Binder mutations against the sporulation-specific cell division protein SsgB

Target, SsgB: MRFRCTEWLIPSSHTLPGLIRPEFVQPSQGSKALSTVIEQPVEARLVAAAPRMPSIPATLHYDRSDPFAVRMTFPAPATLEGVEVCWTFARELLASGMEDSVGYGDVRVRPYGYDRTVLEFHAPEGTAVVHVRSGEVRKFLQLTTELVPVGLEHLQVDLDHDLEELMRGTC

Starting minibinder: NEREKIFEEMKKMFEKLKAMIEKGKMDKEEVREIIKEMLEIFKISAEKSGEARGFFTQYFVEVLKELKKYKKKKQ

Modelled complex:
Amino acid sequence: MRFRCTEWLIPSSHTLPGLIRPEFVQPSQGSKALSTVIEQPVEARLVAAAPRMPSIPATLHYDRSDPFAVRMTFPAPATLEGVEVCWTFARELLASGMEDSVGYGDVRVRPYGYDRTVLEFHAPEGTAVVHVRSGEVRKFLQLTTELVPVGLEHLQVDLDHDLEELMRGTC
Amino acid sequence: NEREKIFEEMKKMFEKLKAMIEKGKMDKEEVREIIKEMLEIFKISAEKSGEARGFFTQYFVEVLKELKKYKKKKQ
């Protein structure tokens, strides 16, 4: 049985403001604490609860040690099961999704109008659709690109370190 | 076409990693070589076009996600 990594509870949350500064997130054990983590608060508006479309204070994350991926997190109060929800997907998926409808896994991204970006999160228990401001996404992507340029992600891979993390669960 | 070729090569690499987990033995050097081959495919794809680079990147992230799920399920 697959464990669900997404749950949506759409209370009218008194959302955490966008006051969380971009700063490093404590890495998992075995990772270096680098000035390499970017966090961008975003206002995510949930489409499934239309017409109200409640605002959820989400965060986009990028870590240089995982250079191909981004994560989007939703805080525990805003989720159905009361636990933080995290979705991982390609940085390139987010970037391409600002211009065209893209997605080939459980996350799909497309533009909506000229100032919104739509993310769809597909899980066995259902689909969640949120809108975010394209400006916030663009700011995040710009910061990540300044840290790790597009096309040079492979140069950030510390293979010995990544192998140690991957192998942990088998020791 | 080129996307299909990239997909088939990455699928082969993914299946190798799954097989190692199923045997209950992940040989560090074999995993290293598989990841190195994937990164070589990235380098070649990035030199050819932004489309090829983008496809590799999206697929590579999905492969890693599925591998982590598969490993967790086996535990």

All structures and binding outcomes here are computational predictions, not laboratory measurements.

1. The predicted binding call for E62D is a loss. In the starting design, E62 on the binder's helix 3 sits near the target's D106, which is also negatively charged. The shorter aspartate leaves that pairing and hydrogen-bonds to the target's Y104, while other binder residues add contacts. These changes look favorable, so they do not explain the loss. The starting design remains the running best.

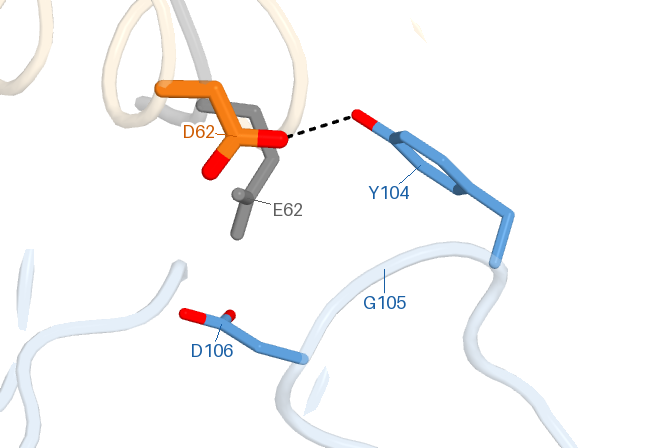
E62D near target residues Y104, G105 and D106, with the old side chain in gray, the new one in orange and the target in blue. The close-ups each come from a single predicted structure, whose polar contacts are dashed; a bond that most other predictions lack is treated as absent in the text.

2. Here's what L39R+K43G+F56Y+K65L does to this binder: it sharply lowers predicted affinity. In the running best, L39 rests on the target's F68, H154 and V157, K43 on H154, and F56 on F68, while K65 hydrogen-bonds to the target's T88 backbone and forms a salt bridge with D106. The variant has no reliable bound structure. Putting a charge into a largely nonpolar patch and removing the salt bridge are both plausible causes, but their effects cannot be separated.

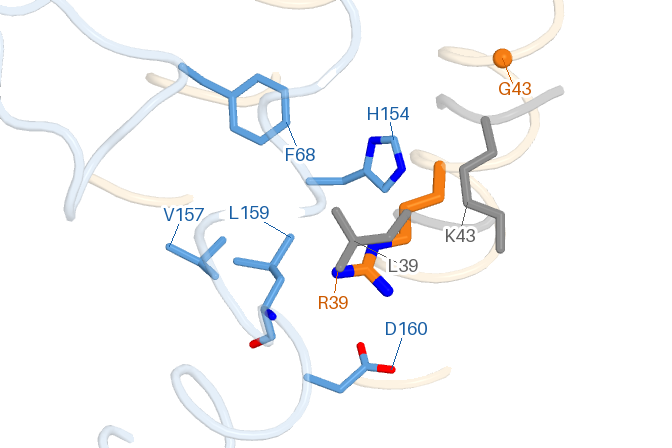
L39R and K43G with target residues F68, H154, V157, L159 and D160.

3. Modelled binding under K43L is severely impaired. K43, on the binder's helix 2, lies against the target's H154, and with leucine there the complex cannot be placed with confidence. Lysine offers a flexible hydrocarbon stem and a charged tip that is comfortable in water, a combination a branched, nonpolar residue may be unable to replace. We keep the starting design.

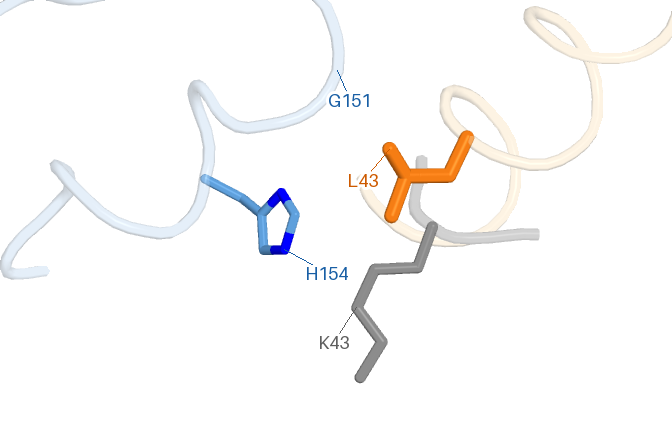
K43L beside target residues G151 and H154.

4. For the L39F+F42Y+R53H+K71E variant, we'd expect binding to be much weaker than the running best's. The binder's L39 and F42 share the target surface around F68 and H154, R53 forms a salt bridge with the target's E92, and K71 hydrogen-bonds to its L166 backbone. No dependable binding arrangement emerges for the variant. Enlarging both neighboring hydrophobic residues could crowd their patch, and histidine is a poor stand-in for arginine's reach and charge, but no single mutation can be blamed.

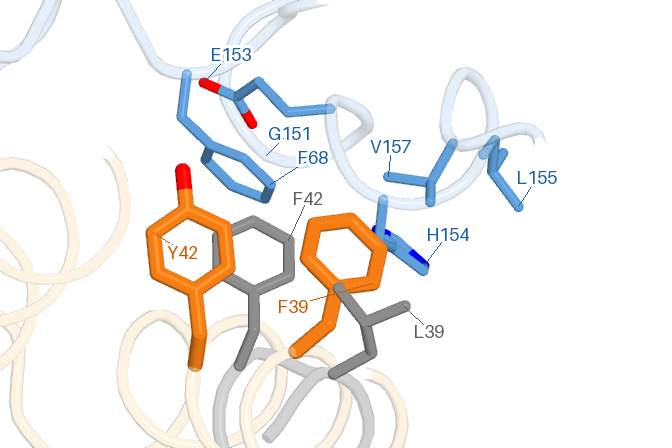
F42Y and L39F, overlaid on the earlier design's pose, with target residues including F68, H154 and V157.

5. In comparison to the running best, the binder carrying M26E+F42W+R53F+V61E shows a large loss of predicted affinity. Its position on the target becomes uncertain. Beforehand, the binder's M26 touches the target's M167, F42 and R53 hold the contacts just described, and V61 nestles among the target's F68, A69, F89 and A90. A carboxylate in that nonpolar site would probably be costly, though the bulkier ring at 42 or the missing charge at 53 could also matter.

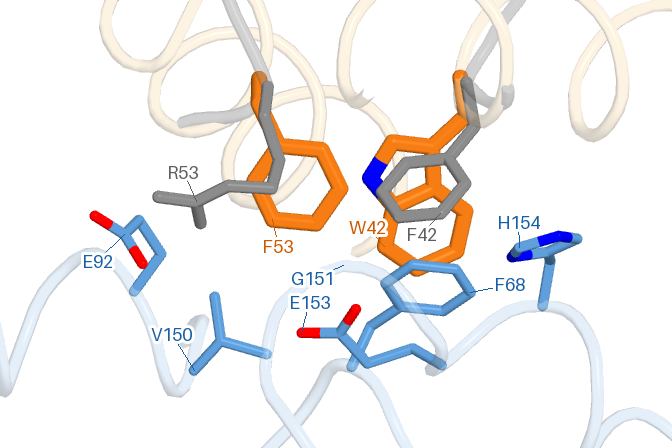
R53F and F42W, overlaid on the earlier design's pose, with target residues including F68, E92, V150 and H154.

6. The binder with A46E is predicted to underperform the running best. A46, on helix 2, only grazes the target's G151, and the longer glutamate makes fuller contact. Elsewhere the binder gains contacts with the target's E165 and L166, while its T57 loses touch with the target's E92. This mixed exchange gives no clear reason for the decline, and A46 stays for now.

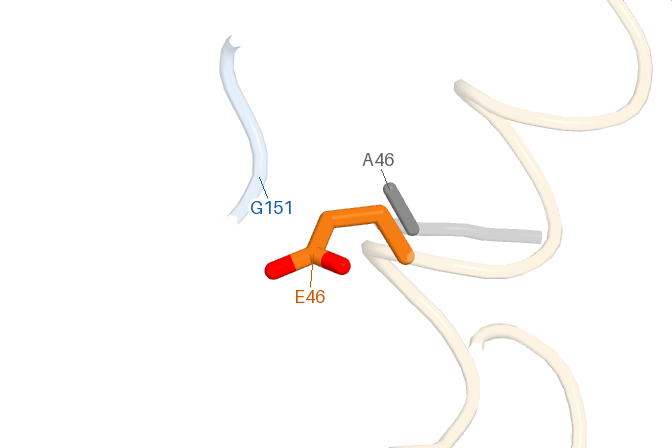
A46E beside the target's G151.

7. The computed call for F42R is a large loss. The binder's F42 lays its ring against the target's F68, G151, E153 and H154, whereas the arginine variant yields no trustworthy complex. Arginine might seem a good partner for E153, but the result suggests that covering this surface with a nonpolar ring matters more than offering an opposite charge.

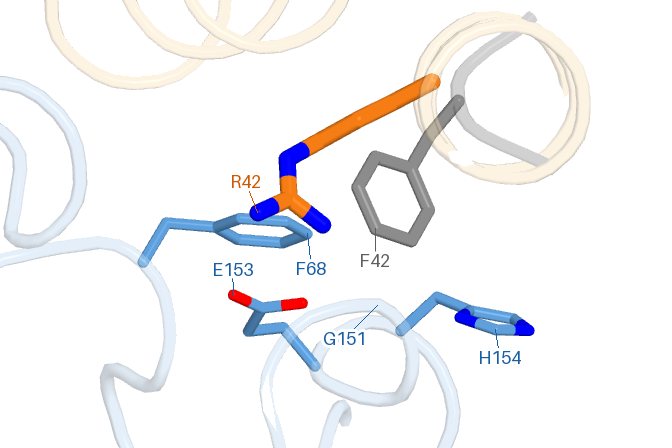
F42R, overlaid on the earlier design's pose, with target residues F68, G151, E153 and H154.

8. Here's what E62A does in the prediction: it lowers affinity. Alanine removes the negative charge near the target's D106, but makes no lasting contact of its own, and the binder shifts on the target. As with E62D, relieving an apparent repulsion brings no benefit. Glutamate may help hold the binder's shape or orientation, although the contacts do not establish this.

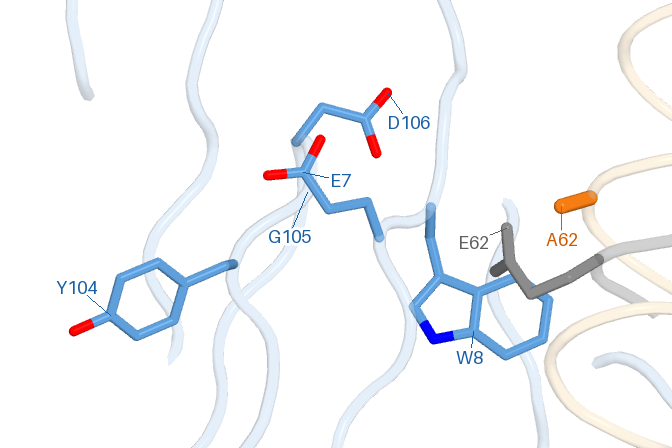
E62A with target residues including E7, Y104 and D106.

9. Predicted binding under K71Y is improved. K71, late in the binder's helix 3, hydrogen-bonds to the target's L166 backbone and touches G169. Tyrosine instead lies against L166 and M167, and a broad ring plausibly suits those hydrophobic side chains better. The binder also shifts: its L67 and K68 settle onto L166 and its A46 onto G151, while M26 leaves M167, and K28 and V31 leave L163. K71Y is carried forward as the new running best.

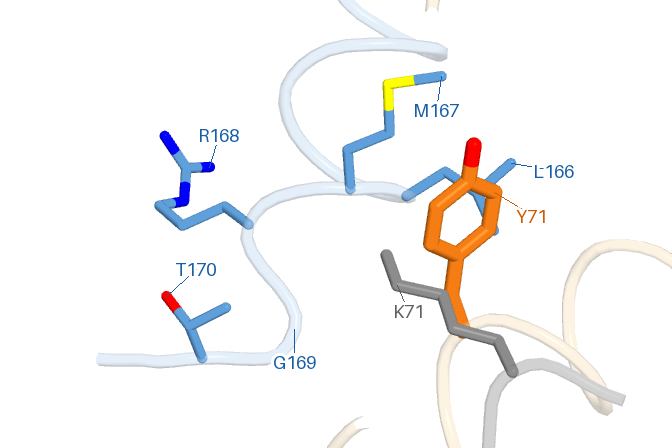
K71Y with target residues L166 through T170.

10. For the V61E+L67I variant, we'd expect far weaker binding than the running best's. The binder's V61 occupies the site lined by the target's F68, A69, F89 and A90, and its L67 leans on L166. After mutation, there is no convincing bound arrangement. Both variants containing V61E fare badly, consistent with a penalty for burying charge, but neither tests it alone, so L67I may contribute here.

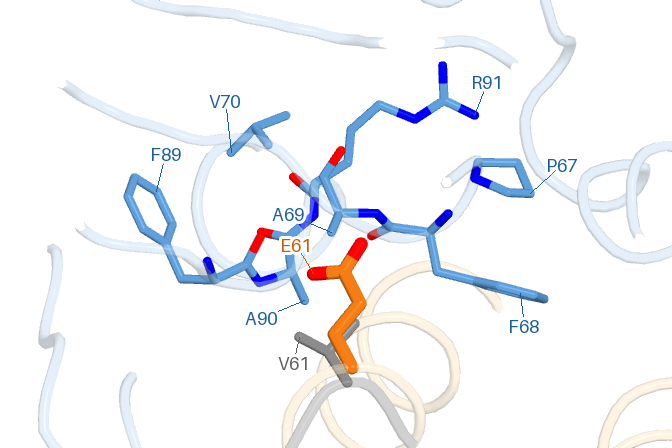
V61E, overlaid on the earlier design's pose, with target residues including F68, A69, F89 and A90.

11. In comparison to the running best, the binder carrying K28R+A52F shows a predicted gain in affinity. At this stage K28, on helix 2, touches the target's M167 and forms a salt bridge with E164. Arginine keeps only the M167 contact, and binder loop position 52 has no persistent target contact as either alanine or phenylalanine. A few contacts elsewhere disappear too, so the interface does not account for the gain. Both mutations join the running best, with the credit unassigned.

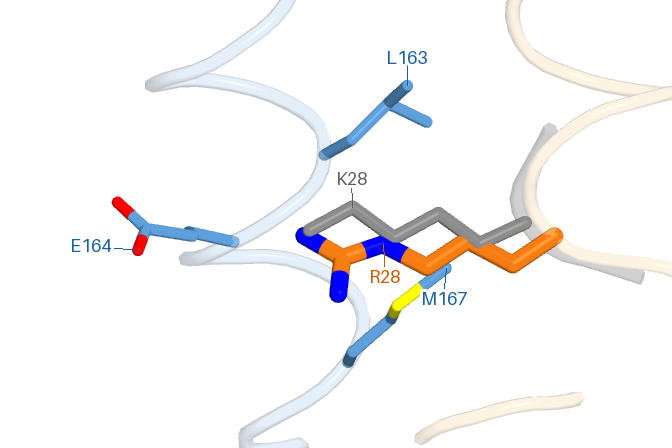
K28R with target residues L163, E164 and M167.

12. The binder with L67R+Y71H is expected to fall far short of the running best. The binder's L67 now just brushes the target's L166, while Y71 covers L166 and M167. The variant cannot be positioned reliably. A charge at 67 and a smaller, more polar ring at 71 would both make this end of helix 3 less hydrophobic, which may explain the loss. Neither is kept.

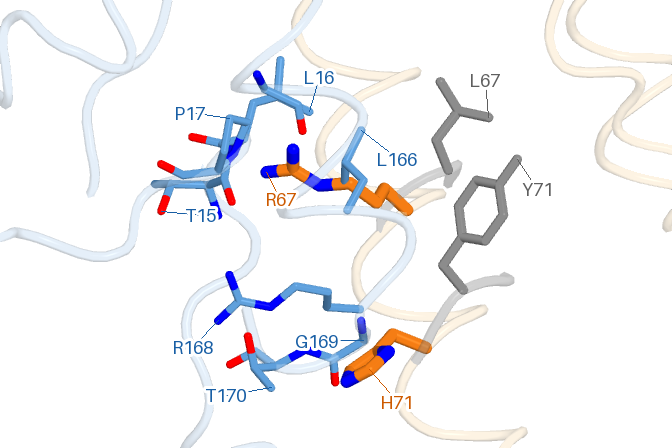
Y71H and L67R, overlaid on the earlier design's pose, with target residues including D162, L166 and G169.

13. The predicted call for K43V is a loss. Valine still touches the target's H154, and the binder's Q58 gains contact with the target's A90, so no missing contact explains the result. Together with K43L, it suggests that lysine's length or charge matters here. Valine's weaker preference for helices could add to the cost.

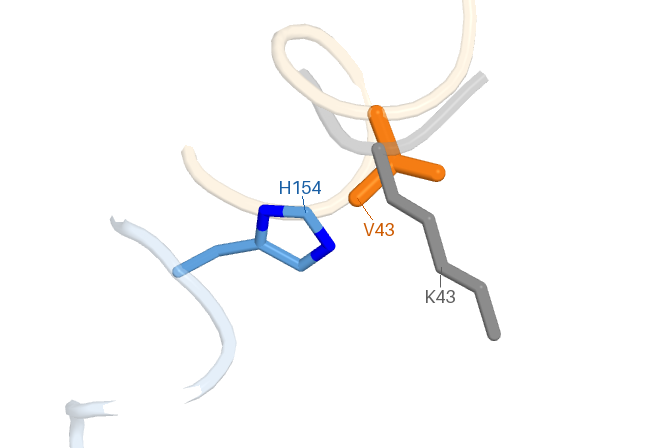
K43V beside the target's H154.

14. Here's what F42G does to this binder: it greatly lowers computed affinity. In the running best, F42 contacts the target's F68, G151 and H154. Glycine has no side chain and maintains none of these contacts. The likely cost is a gap in the interface, perhaps compounded by a floppier helix 2. F42 stays.

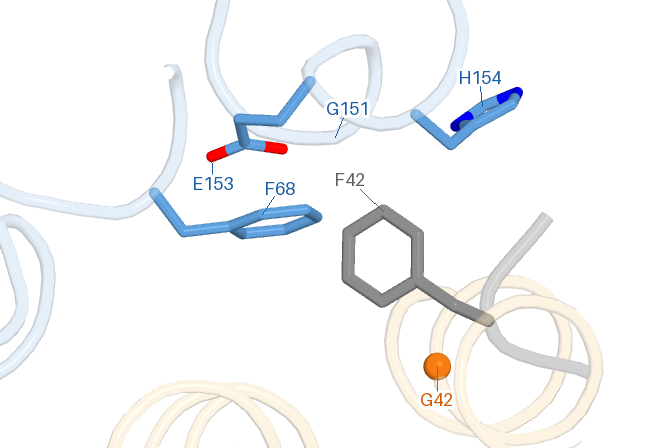
F42G with target residues F68, G151, E153 and H154.

15. Modelled binding under M26V+K36S+A46E+L64K is improved. On helix 3, L64 has no stable target contact, whereas lysine forms salt bridges with the target's D66 and D162. E46 reaches the target's G151, position 36 only skims L159 before and after, and position 26 stays out of steady contact. Matching lysine to the aspartates is the most appealing explanation, particularly since A46E alone was unfavorable earlier. However, the binder also shifts and L64K is never tested alone. All four mutations are carried forward.

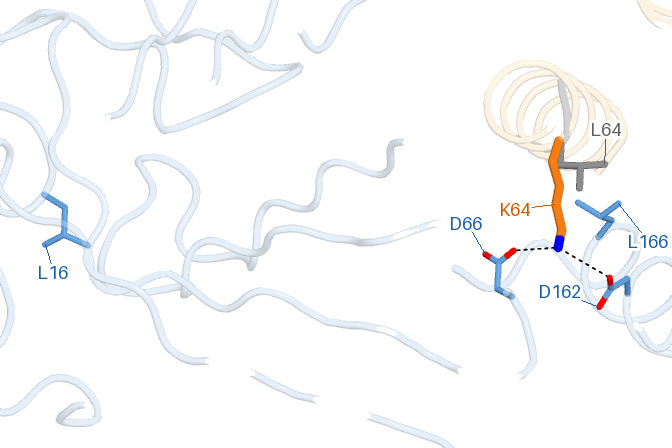
L64K with target residues L16, D66, D162 and L166.

16. For the Y59I variant, we'd expect stronger binding than the running best's. Y59, on helix 3, touched the target's Y104 in the starting design but no longer does so consistently, and isoleucine makes no steady contact either. The binder repositions, bringing its R32 against the target's D160 and its K64 against D66, while F56 leaves F68. The benefit therefore seems indirect, perhaps arising from how the helices fit together. Y59I enters the running best.

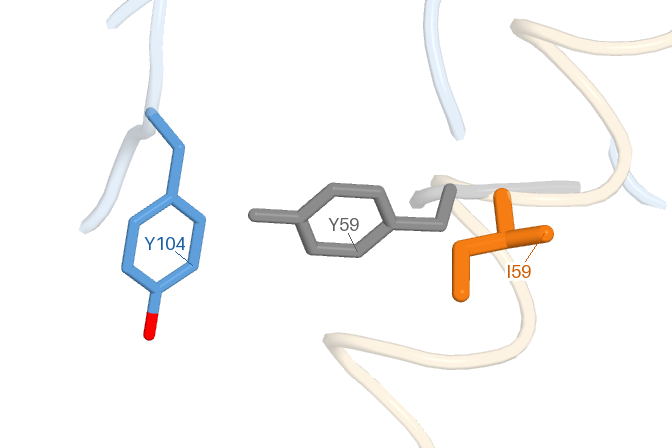
Y59I near the target's Y104.

17. In comparison to the running best, the binder carrying F42I shows a loss of predicted affinity. Isoleucine keeps contact with the target's F68 but gives up G151 and H154. The binder shifts, gaining contacts with the target's E92, S96 and Y104, while its L39 loses H154, E46 loses G151 and R32 stops resting against D160. The penalty is milder than for arginine or glycine, suggesting that hydrophobic bulk helps but phenylalanine's broad ring fits better.

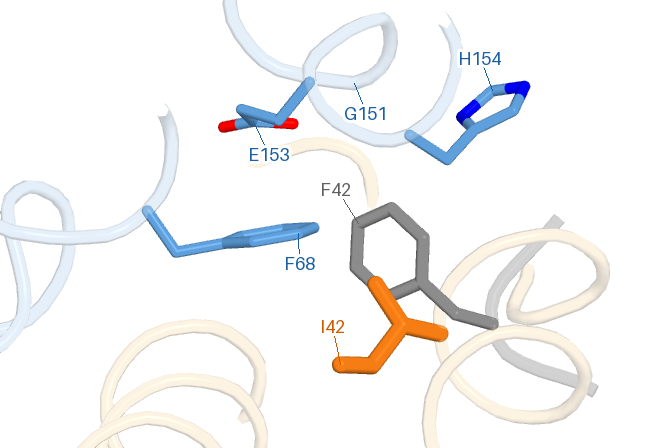
F42I with target residues F68, G151, E153 and H154.

18. The binder with E62M is predicted to trail the running best. Methionine removes the like-charge pairing with the target's D106 and finds no steady partner. The binder's K65 gains a salt bridge to D106, while its R32 no longer rests against D160. As with aspartate and alanine, the contacts offer no clear account of why glutamate is preferred, and E62 is retained.

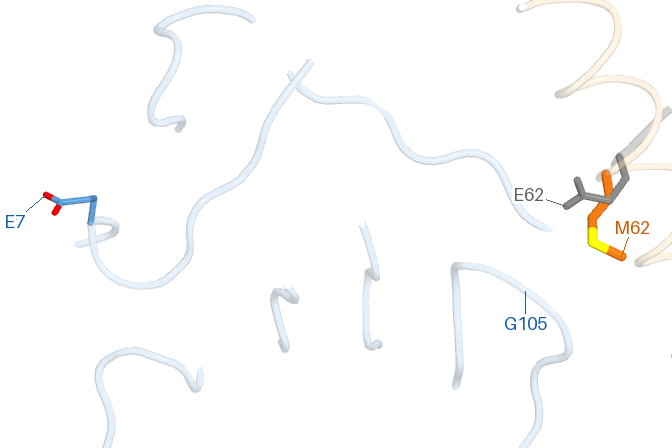
E62M with target residues E7 and G105.

The best design overall is the one from variant 16, carrying M26V+K28R+K36S+A46E+A52F+Y59I+L64K+K71Y. It is predicted to bind far better than the starting design, and its interface is modelled with confidence.

Final minibinder: NEREKIFEEMKKMFEKLKAMIEKGKVDREEVREIISEMLEIFKISEEKSGEFRGFFTQIFVEVKKELKKYYKKKQ

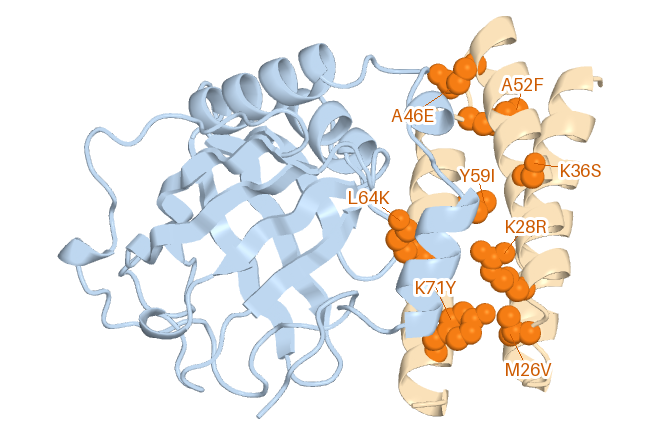
The final complex, with the target in pale blue, the binder in pale orange and side chains that differ from the start as orange spheres.

The predictions favor a hydrophobic center around the target's F68, supplied by the binder's L39, F42, T57, F60 and V61. Position 42 has the clearest requirement, with phenylalanine beating every single replacement tried. Leucine at 39 and a small nonpolar side chain at 61 also look worth keeping, although they were changed only in combination. Along the target's L159 to M167 stretch, the favored design places I35 against L159, and L67, the stem of K68 and an aromatic ring at 71 against L166, with that ring also reaching M167.

Around these nonpolar contacts, the predictions favor long, positive binder side chains facing the target's acidic residues: R28 and R32 at D160, R53 at E92 and E153, and K64 at D66 and D162. These pairings appear in the final model, but none was tested in isolation. Lysine also sits at 65, against the target's T88, and is preferred at 43, against H154. Away from steady contact, isoleucine is favored over tyrosine at 59.

The predictions argue against shrinking or charging position 42, putting branched nonpolar residues at 43 and, less certainly, introducing charge at 39, 61 or 67. They also favor leaving E62 in place, despite its nearness to the target's D106.